# Substitutions in a minibinder against phosphopantetheine adenylyltransferase

The target was phosphopantetheine adenylyltransferase from Candidatus Methanomethylicaceae.

Target sequence: MVFMPKARVAAVGGTFDNLHRGHEALLRSAFEVADRVIVGITSDEFARSQGKEGIQVMNQRIGQVKAFLIVNRLFERASIVVLEDPFGPLLSDPAIEVLVVSEGTLIRAEEANAIRLAKGMPALKIHVVPHVKSADGKPISSSRIRNGEIDAKGNLLGSS

Starting binder sequence: MKEFTKQAIEMVQSIEDPSARKKAIERKKKVVKHAIRFMEKEGKKENIALIATLKEMLRELFKL

Predicted starting complex, target first:
Amino acid sequence: MVFMPKARVAAVGGTFDNLHRGHEALLRSAFEVADRVIVGITSDEFARSQGKEGIQVMNQRIGQVKAFLIVNRLFERASIVVLEDPFGPLLSDPAIEVLVVSEGTLIRAEEANAIRLAKGMPALKIHVVPHVKSADGKPISSSRIRNGEIDAKGNLLGSS
Amino acid sequence: MKEFTKQAIEMVQSIEDPSARKKAIERKKKVVKHAIRFMEKEGKKENIALIATLKEMLRELFKL
């Protein structure tokens, strides 16, 4: 494998509630495909508008993402922005070349590209990251962690 | 027909497998409908022309 020139700027977004192995895979993939990464994190108000209940407050979610990026020496390549809508800078920032998504959020990337195309902006390259599975073969998710089914590493938790 | 509408139509029509092509067309319709709804809910005046452009694409997709 000789090369795959990195894009200059990628974007990745999410709520990042109860940061887990799936979030980490998503973030690592973004930094693998681009030199700089815009990390969009939903505000508390926007997350609630999307039906997310019982999640960590925004500053806690941002703090977890920052800690992960610092420990992995990625923070200097990151720009963290707060999202008040599903698209954030995707509709206005032409420097973004790649959008990194999970399988469950692919449709939002396609919606962003439909709007960008209508605006005469170049389409984003969509990079899809497969879901990370917990020990039972199901996707790791924050709701399963909040409900006590699994931990952040995807280990099943007992009912007792 | 605007160039980006033409490009979108050509992309789904280039799919050789008829079942996969039909699924791709239906997915594109869903994507464009959701984009229109988002821009209508946002309510910005600059969206008026963009919504019209997306509606044109949706109409062409319905012809397929």

All structures and binding outcomes here were computed, not measured in experiments.

## 1. Val31Asn

Val31Asn, in the binder's second helix, made the modelled interaction much weaker than in the starting design. The valine had rested against target Ile107, Glu110 and Glu111, whereas the variant could not be placed reliably on the target. The polar amide was probably a poor replacement for a small hydrocarbon group lying against isoleucine and the carbon stems of the glutamates.

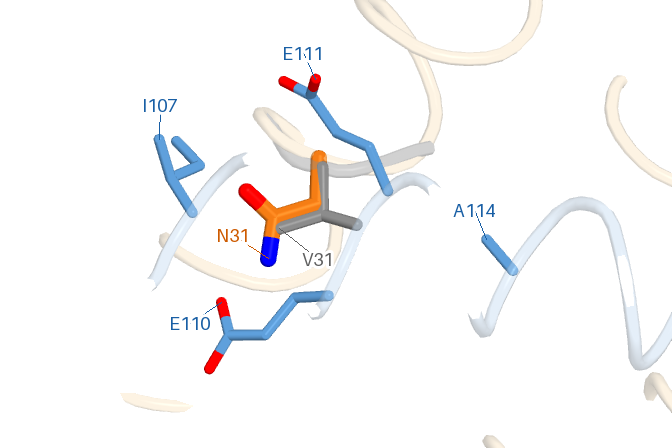
Val31Asn overlaid on the earlier pose, with the old side chain in gray, the new one in orange and target Ile107, Glu110, Glu111 and Ala114 in blue. Here and below, any dashes link polar atoms that lie close in one sampled model; the text follows the consensus of the predictions, so the two can differ.

## 2. His34Arg

His34Arg, one turn along the same helix, brought a large predicted gain. Histidine had touched target Glu111 and formed a hydrogen bond with it. Arginine made a salt bridge to that glutamate and also lay against target Ile107.

The charge pair plausibly outweighed both the nearby positive charge of target Arg108 and the loss of contacts from binder Lys30 to target Ile107 and from binder Phe38 to target Leu91. This variant became the current lead.

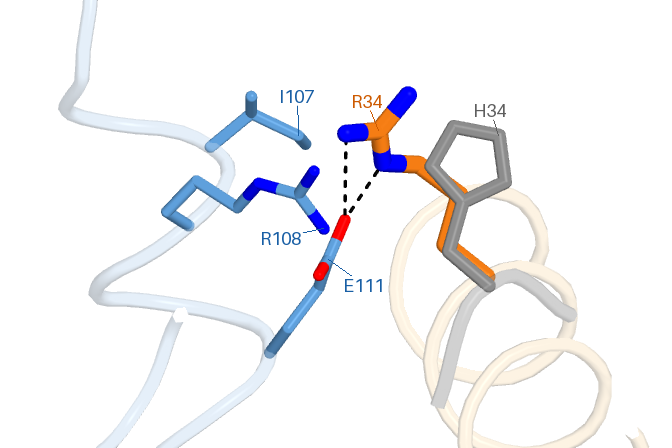
His34Arg beside target Ile107, Arg108 and Glu111.

## 3. Arg34Trp

With Arg34Trp, the binder scored far below the current lead. No trustworthy model of the complex emerged, so the tryptophan's contacts were unknown. A neutral indole cannot replace the salt bridge to target Glu111, and its rigid bulk may also have been hard to accommodate.

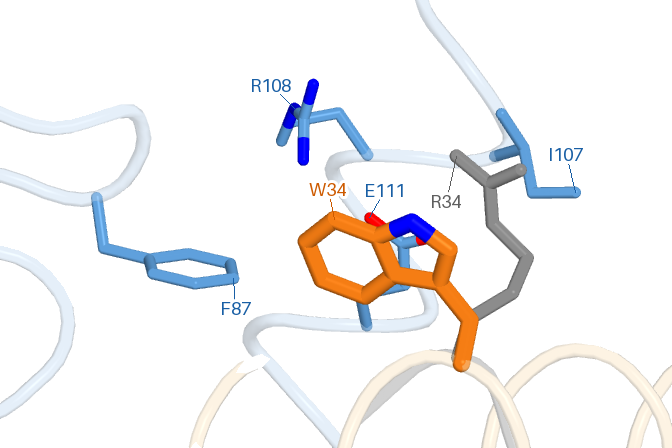
Arg34Trp with target Phe87, Ile107, Arg108 and Glu111.

## 4. Leu50Met

Leu50Met, in the binder's third helix, was predicted to diminish binding. Both side chains lay against target Ala118 and Lys119, so the contacts did not explain the difference. Methionine's greater flexibility may have made it costlier to hold in place. Leucine was kept.

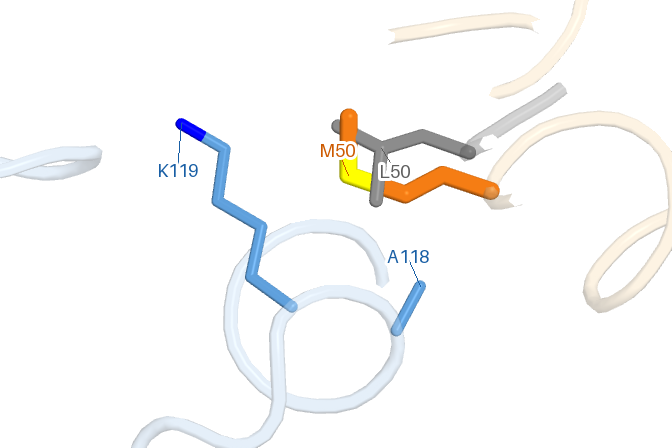
Leu50Met next to target Ala118 and Lys119.

## 5. Ala35Arg

Ala35Arg, in the second helix, was predicted to be strongly deleterious. Alanine had sat directly against target Ile115, and with arginine the binder had no dependable position on the target. A site where a methyl group already reaches a hydrophobic partner probably offers little room for a long, charged side chain.

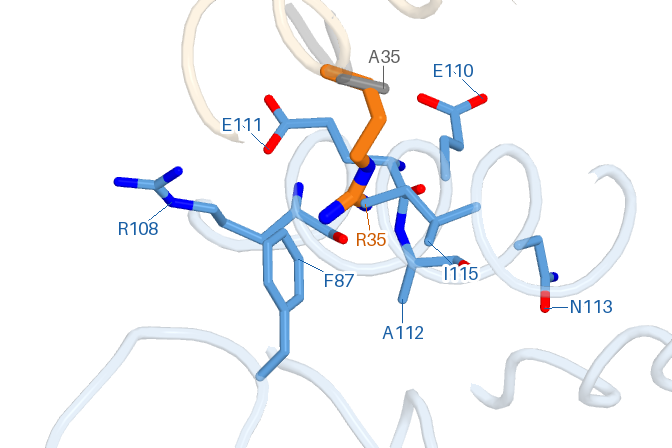
Ala35Arg overlaid on the earlier pose, among target residues including Phe87, Glu111 and Ile115.

## 6. Val31Arg

Val31Arg produced a large predicted loss. In the current lead, valine touched target Glu110 and Glu111, but the variant's binding mode was uncertain. Although two glutamates might seem to invite a positive charge, the site appeared to need a compact group against their stems more than a partner for their carboxylates.

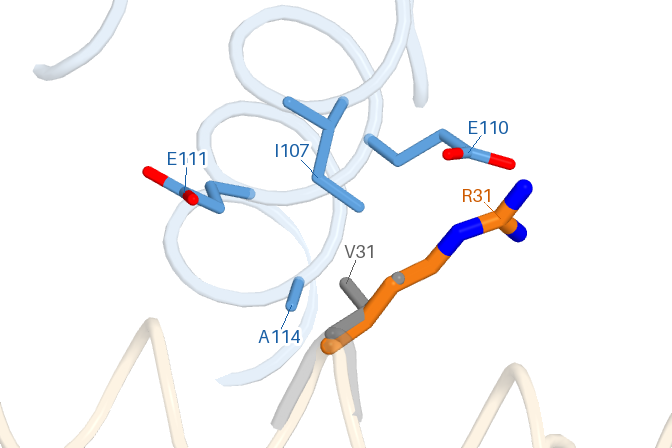
Val31Arg superimposed on the earlier pose, near target Ile107, Glu110, Glu111 and Ala114.

## 7. Arg34Met

After Arg34Met, the modelled interaction became much weaker. Methionine preserved the packing against target Ile107 and Glu111 but could not form the salt bridge, and binder Phe4 also lost touch with target Ala118. Since a long, neutral chain reached the same packing partners, the result suggested that arginine's charge mattered greatly.

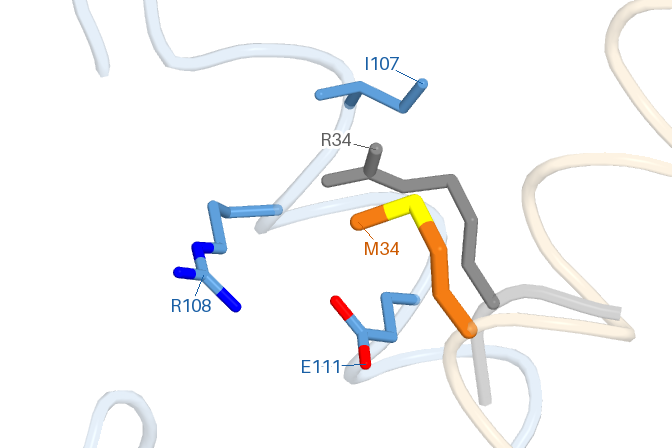
Arg34Met alongside target Ile107, Arg108 and Glu111.

## 8. Val31Asn with Arg34 present

Val31Asn, this time in the binder carrying Arg34, scored far below the current lead. Valine had packed against target Glu110 and Glu111, and asparagine again left the complex without a reliable arrangement. Arginine a turn away evidently did not compensate for a polar residue here.

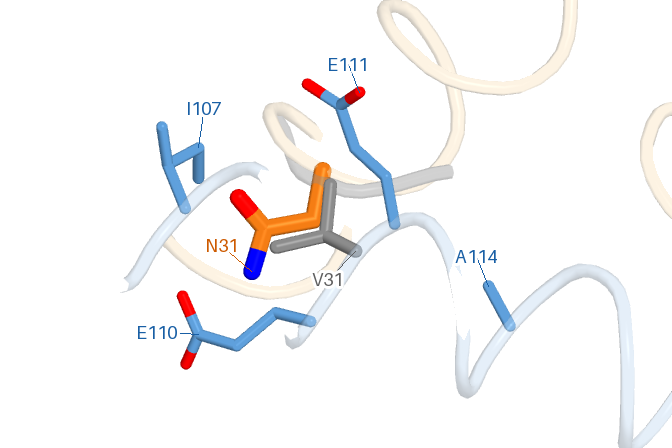
Val31Asn laid over the earlier pose, with target Ile107, Glu110, Glu111 and Ala114.

## 9. Leu54Thr

Leu54Thr, in the third helix, was predicted to be deleterious. Leucine had covered target Ala114 and Ala118, while threonine only grazed Ala118. Alanines project very little from a helix, so the shorter, more polar side chain probably lacked the reach to cover them. A new contact between binder Phe38 and target Ile115 did not make up the difference.

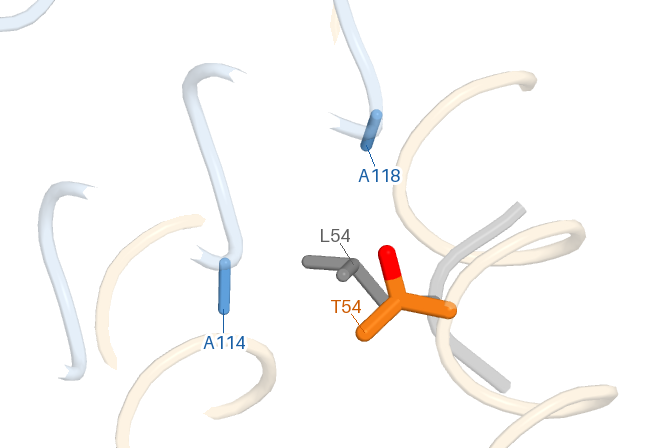
Leu54Thr opposite target Ala114 and Ala118.

## 10. Val31Lys

Val31Lys was predicted to diminish binding sharply. Where valine had fitted against target Glu110 and Glu111, lysine gave no credible docked arrangement. As with arginine, length and charge seemed unsuited to this position despite its acidic neighbours.

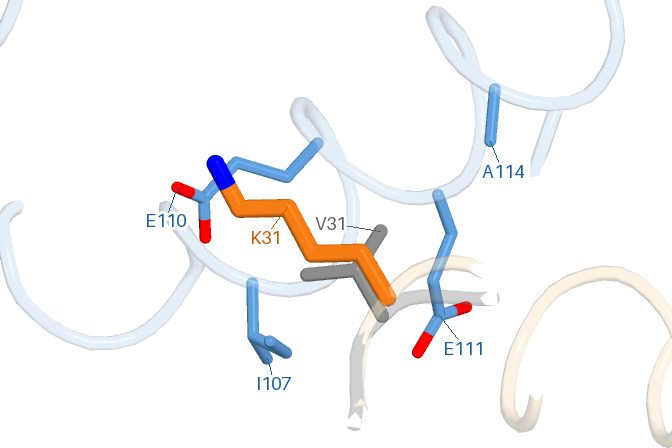
Val31Lys overlaid on the earlier pose, beside target Ile107, Glu110, Glu111 and Ala114.

## 11. Met39Tyr

Met39Tyr, in the second helix, scored far below the current lead. Tyrosine touched target Ile115 as methionine had, and contacts appeared from binder Phe4 to target Gly120 and from binder Met57 to target Ala118. These changes did not account for the loss, though the large ring and its hydroxyl may have fitted poorly against the isoleucine.

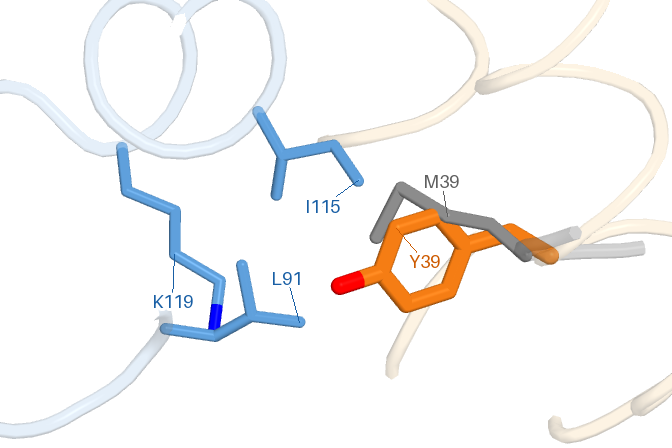
Met39Tyr with target Leu91, Ile115 and Lys119.

## 12. Val31Phe

Val31Phe led to a large predicted loss. The model could not settle on a placement for the variant, leaving nothing to compare with valine's packing against target Glu110 and Glu111. Because phenylalanine is also nonpolar, the result pointed to a size limit as well as a hydrophobic preference.

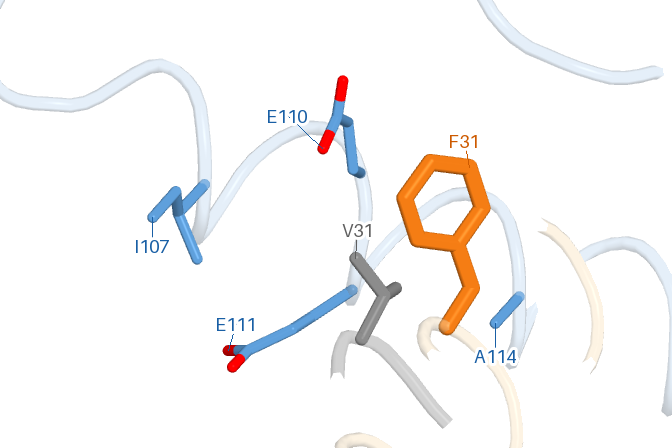
Val31Phe near target Ile107, Glu110, Glu111 and Ala114.

## 13. Arg34Tyr

Arg34Tyr left the modelled interaction much weaker. Tyrosine lay against target Phe87 and Glu111 and formed a hydrogen bond with target Arg108, but gave up the Ile107 contact and the salt bridge to Glu111.

Elsewhere, binder Arg27 and Phe38 gained packing against target Glu110 and Leu91, respectively, while binder Thr53 lost contact with target Ala118. The new interactions apparently could not replace the charge pair.

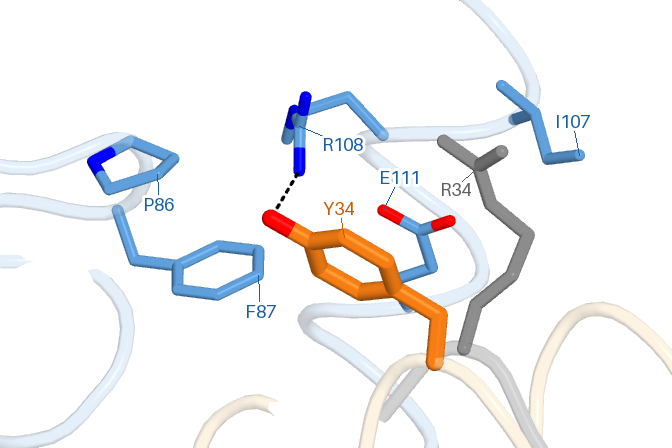
Arg34Tyr among target Pro86, Phe87, Ile107, Arg108 and Glu111.

## 14. Met39Leu

Met39Leu was predicted to boost binding. Leucine kept the contact with target Ile115, and neighbouring binder Phe38 now reached that residue too. Being less flexible than methionine and smaller than tyrosine, leucine may have fitted this hydrophobic patch more neatly. The variant, carrying His34Arg and Met39Leu, became the current lead.

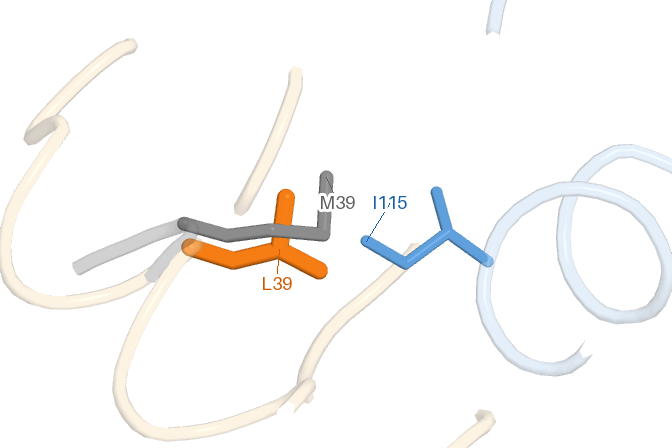
Met39Leu beside target Ile115.

## 15. Phe4Val

Phe4Val, in the binder's first helix, scored above the current lead. Phenylalanine had touched target Leu117 and Ala118, while valine touched only Leu117. Binder Met57 gained a contact with target Ala118, and binder Phe38 lost its contact with target Ile115.

Removing the ring may have let the binder's helices settle more comfortably against the target, although the contacts alone gave no clear reason. The substitution joined His34Arg and Met39Leu in the current lead.

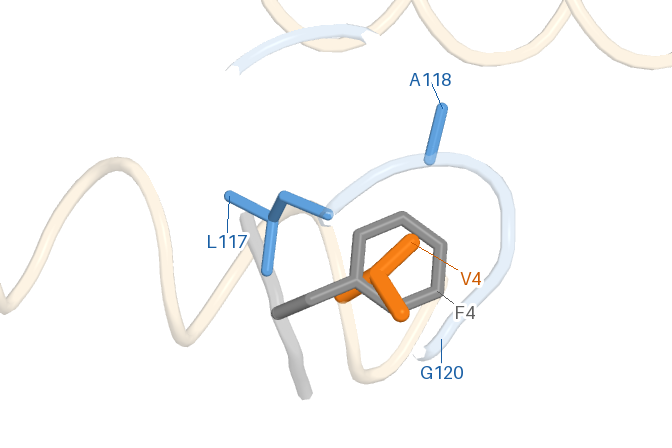
Phe4Val with target Leu117, Ala118 and Gly120.

## 16. Arg34Asp

Arg34Asp was predicted to be highly deleterious. Aspartate still touched target Glu111, but set a negative charge beside it in place of the salt bridge and no longer reached target Ile107. Binder Glu42 also came near the like-charged target Asp85, and binder Leu54 lost contact with target Ala114. Turning attraction into repulsion was the likeliest cause.

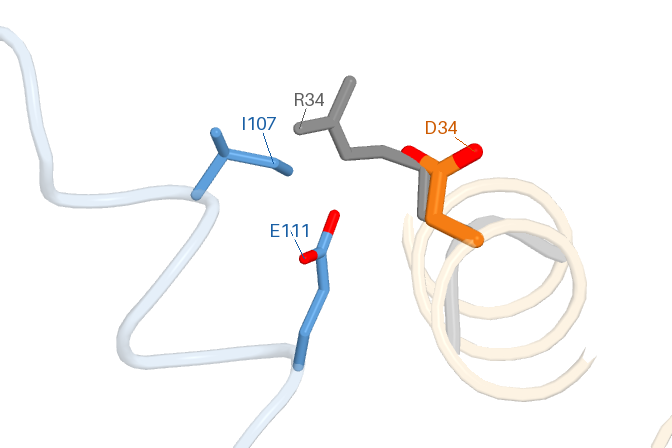
Arg34Asp next to target Ile107 and Glu111.

## 17. Val4Ala

Val4Ala was predicted to be neutral, and the current lead kept its valine. Alanine still reached target Leu117, which binder Gln7 now touched as well, while binder Met57 lost contact with target Ala118. A small nonpolar side chain seemed sufficient at this position.

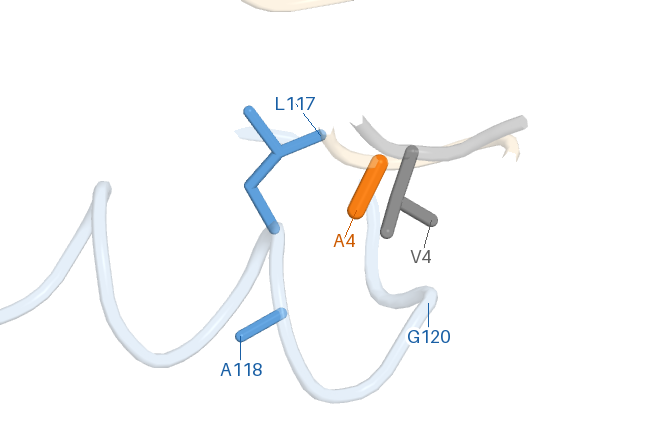
Val4Ala near target Leu117, Ala118 and Gly120.

## 18. Arg27Tyr

Arg27Tyr, in the second helix, gave a predicted loss and was not carried forward. The salt bridge to target Glu110 was exchanged for packing against target Ile107 and Glu110, and binder Met57 no longer touched target Ala118. This glutamate appeared to favor a complementary charge over an aromatic surface.

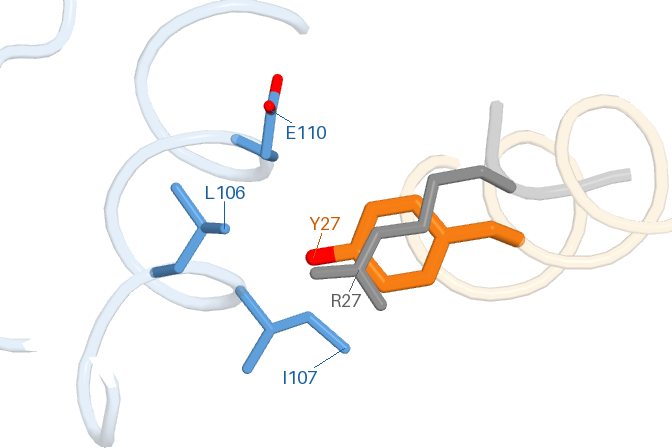
Arg27Tyr alongside target Leu106, Ile107 and Glu110.

## The final design and what the predictions favored

The best design combined Phe4Val, His34Arg and Met39Leu. It scored far above the starting binder, and its interface was predicted with confidence.

Final binder sequence: MKEVTKQAIEMVQSIEDPSARKKAIERKKKVVKRAIRFLEKEGKKENIALIATLKEMLRELFKL

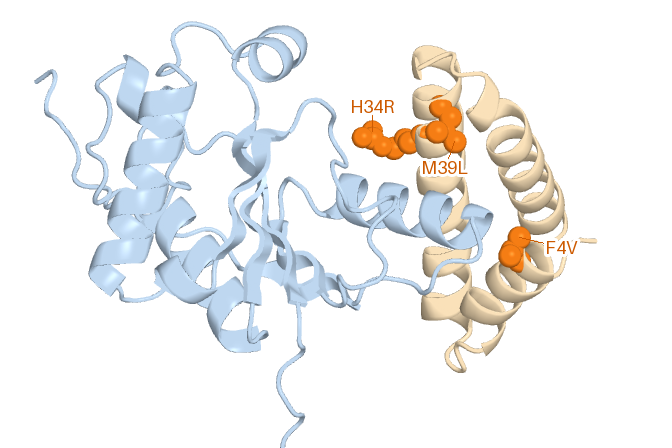
The whole final complex, with the target in pale blue, the binder in pale orange and the side chains changed by Phe4Val, His34Arg and Met39Leu as orange spheres.

The predictions favored a binder that paired with the acidic residues of the target's helical surface and covered the nonpolar stretch beside them. Binder Arg27 formed a salt bridge with target Glu110, and binder Arg34 formed one with target Glu111. Every replacement tried for Arg34, whether aromatic, aliphatic or acidic, caused a large predicted loss. Between the arginines, binder position 31 favored compact, hydrophobic valine over polar, positively charged or aromatic alternatives.

Against target Ile115, the models preferred a small alanine at binder position 35 and leucine at 39. Leucine was also preferred at binder positions 50 and 54, which together covered target Ala114, Ala118 and Lys119, and either valine or alanine served at binder position 4 beside target Leu117. Binder Phe38 lay against target loop residues Pro86 and Phe87, and binder Thr53 and Met57 added packing around target Ala118, but these three positions were never varied.

The predictions argued against bulky side chains at binder positions 4, 31 and 35, tyrosine at 39, methionine at 50, a short polar residue at 54, and the removal of either salt bridge. Matching charge and side-chain size to each site appeared to matter more than simply adding contacts.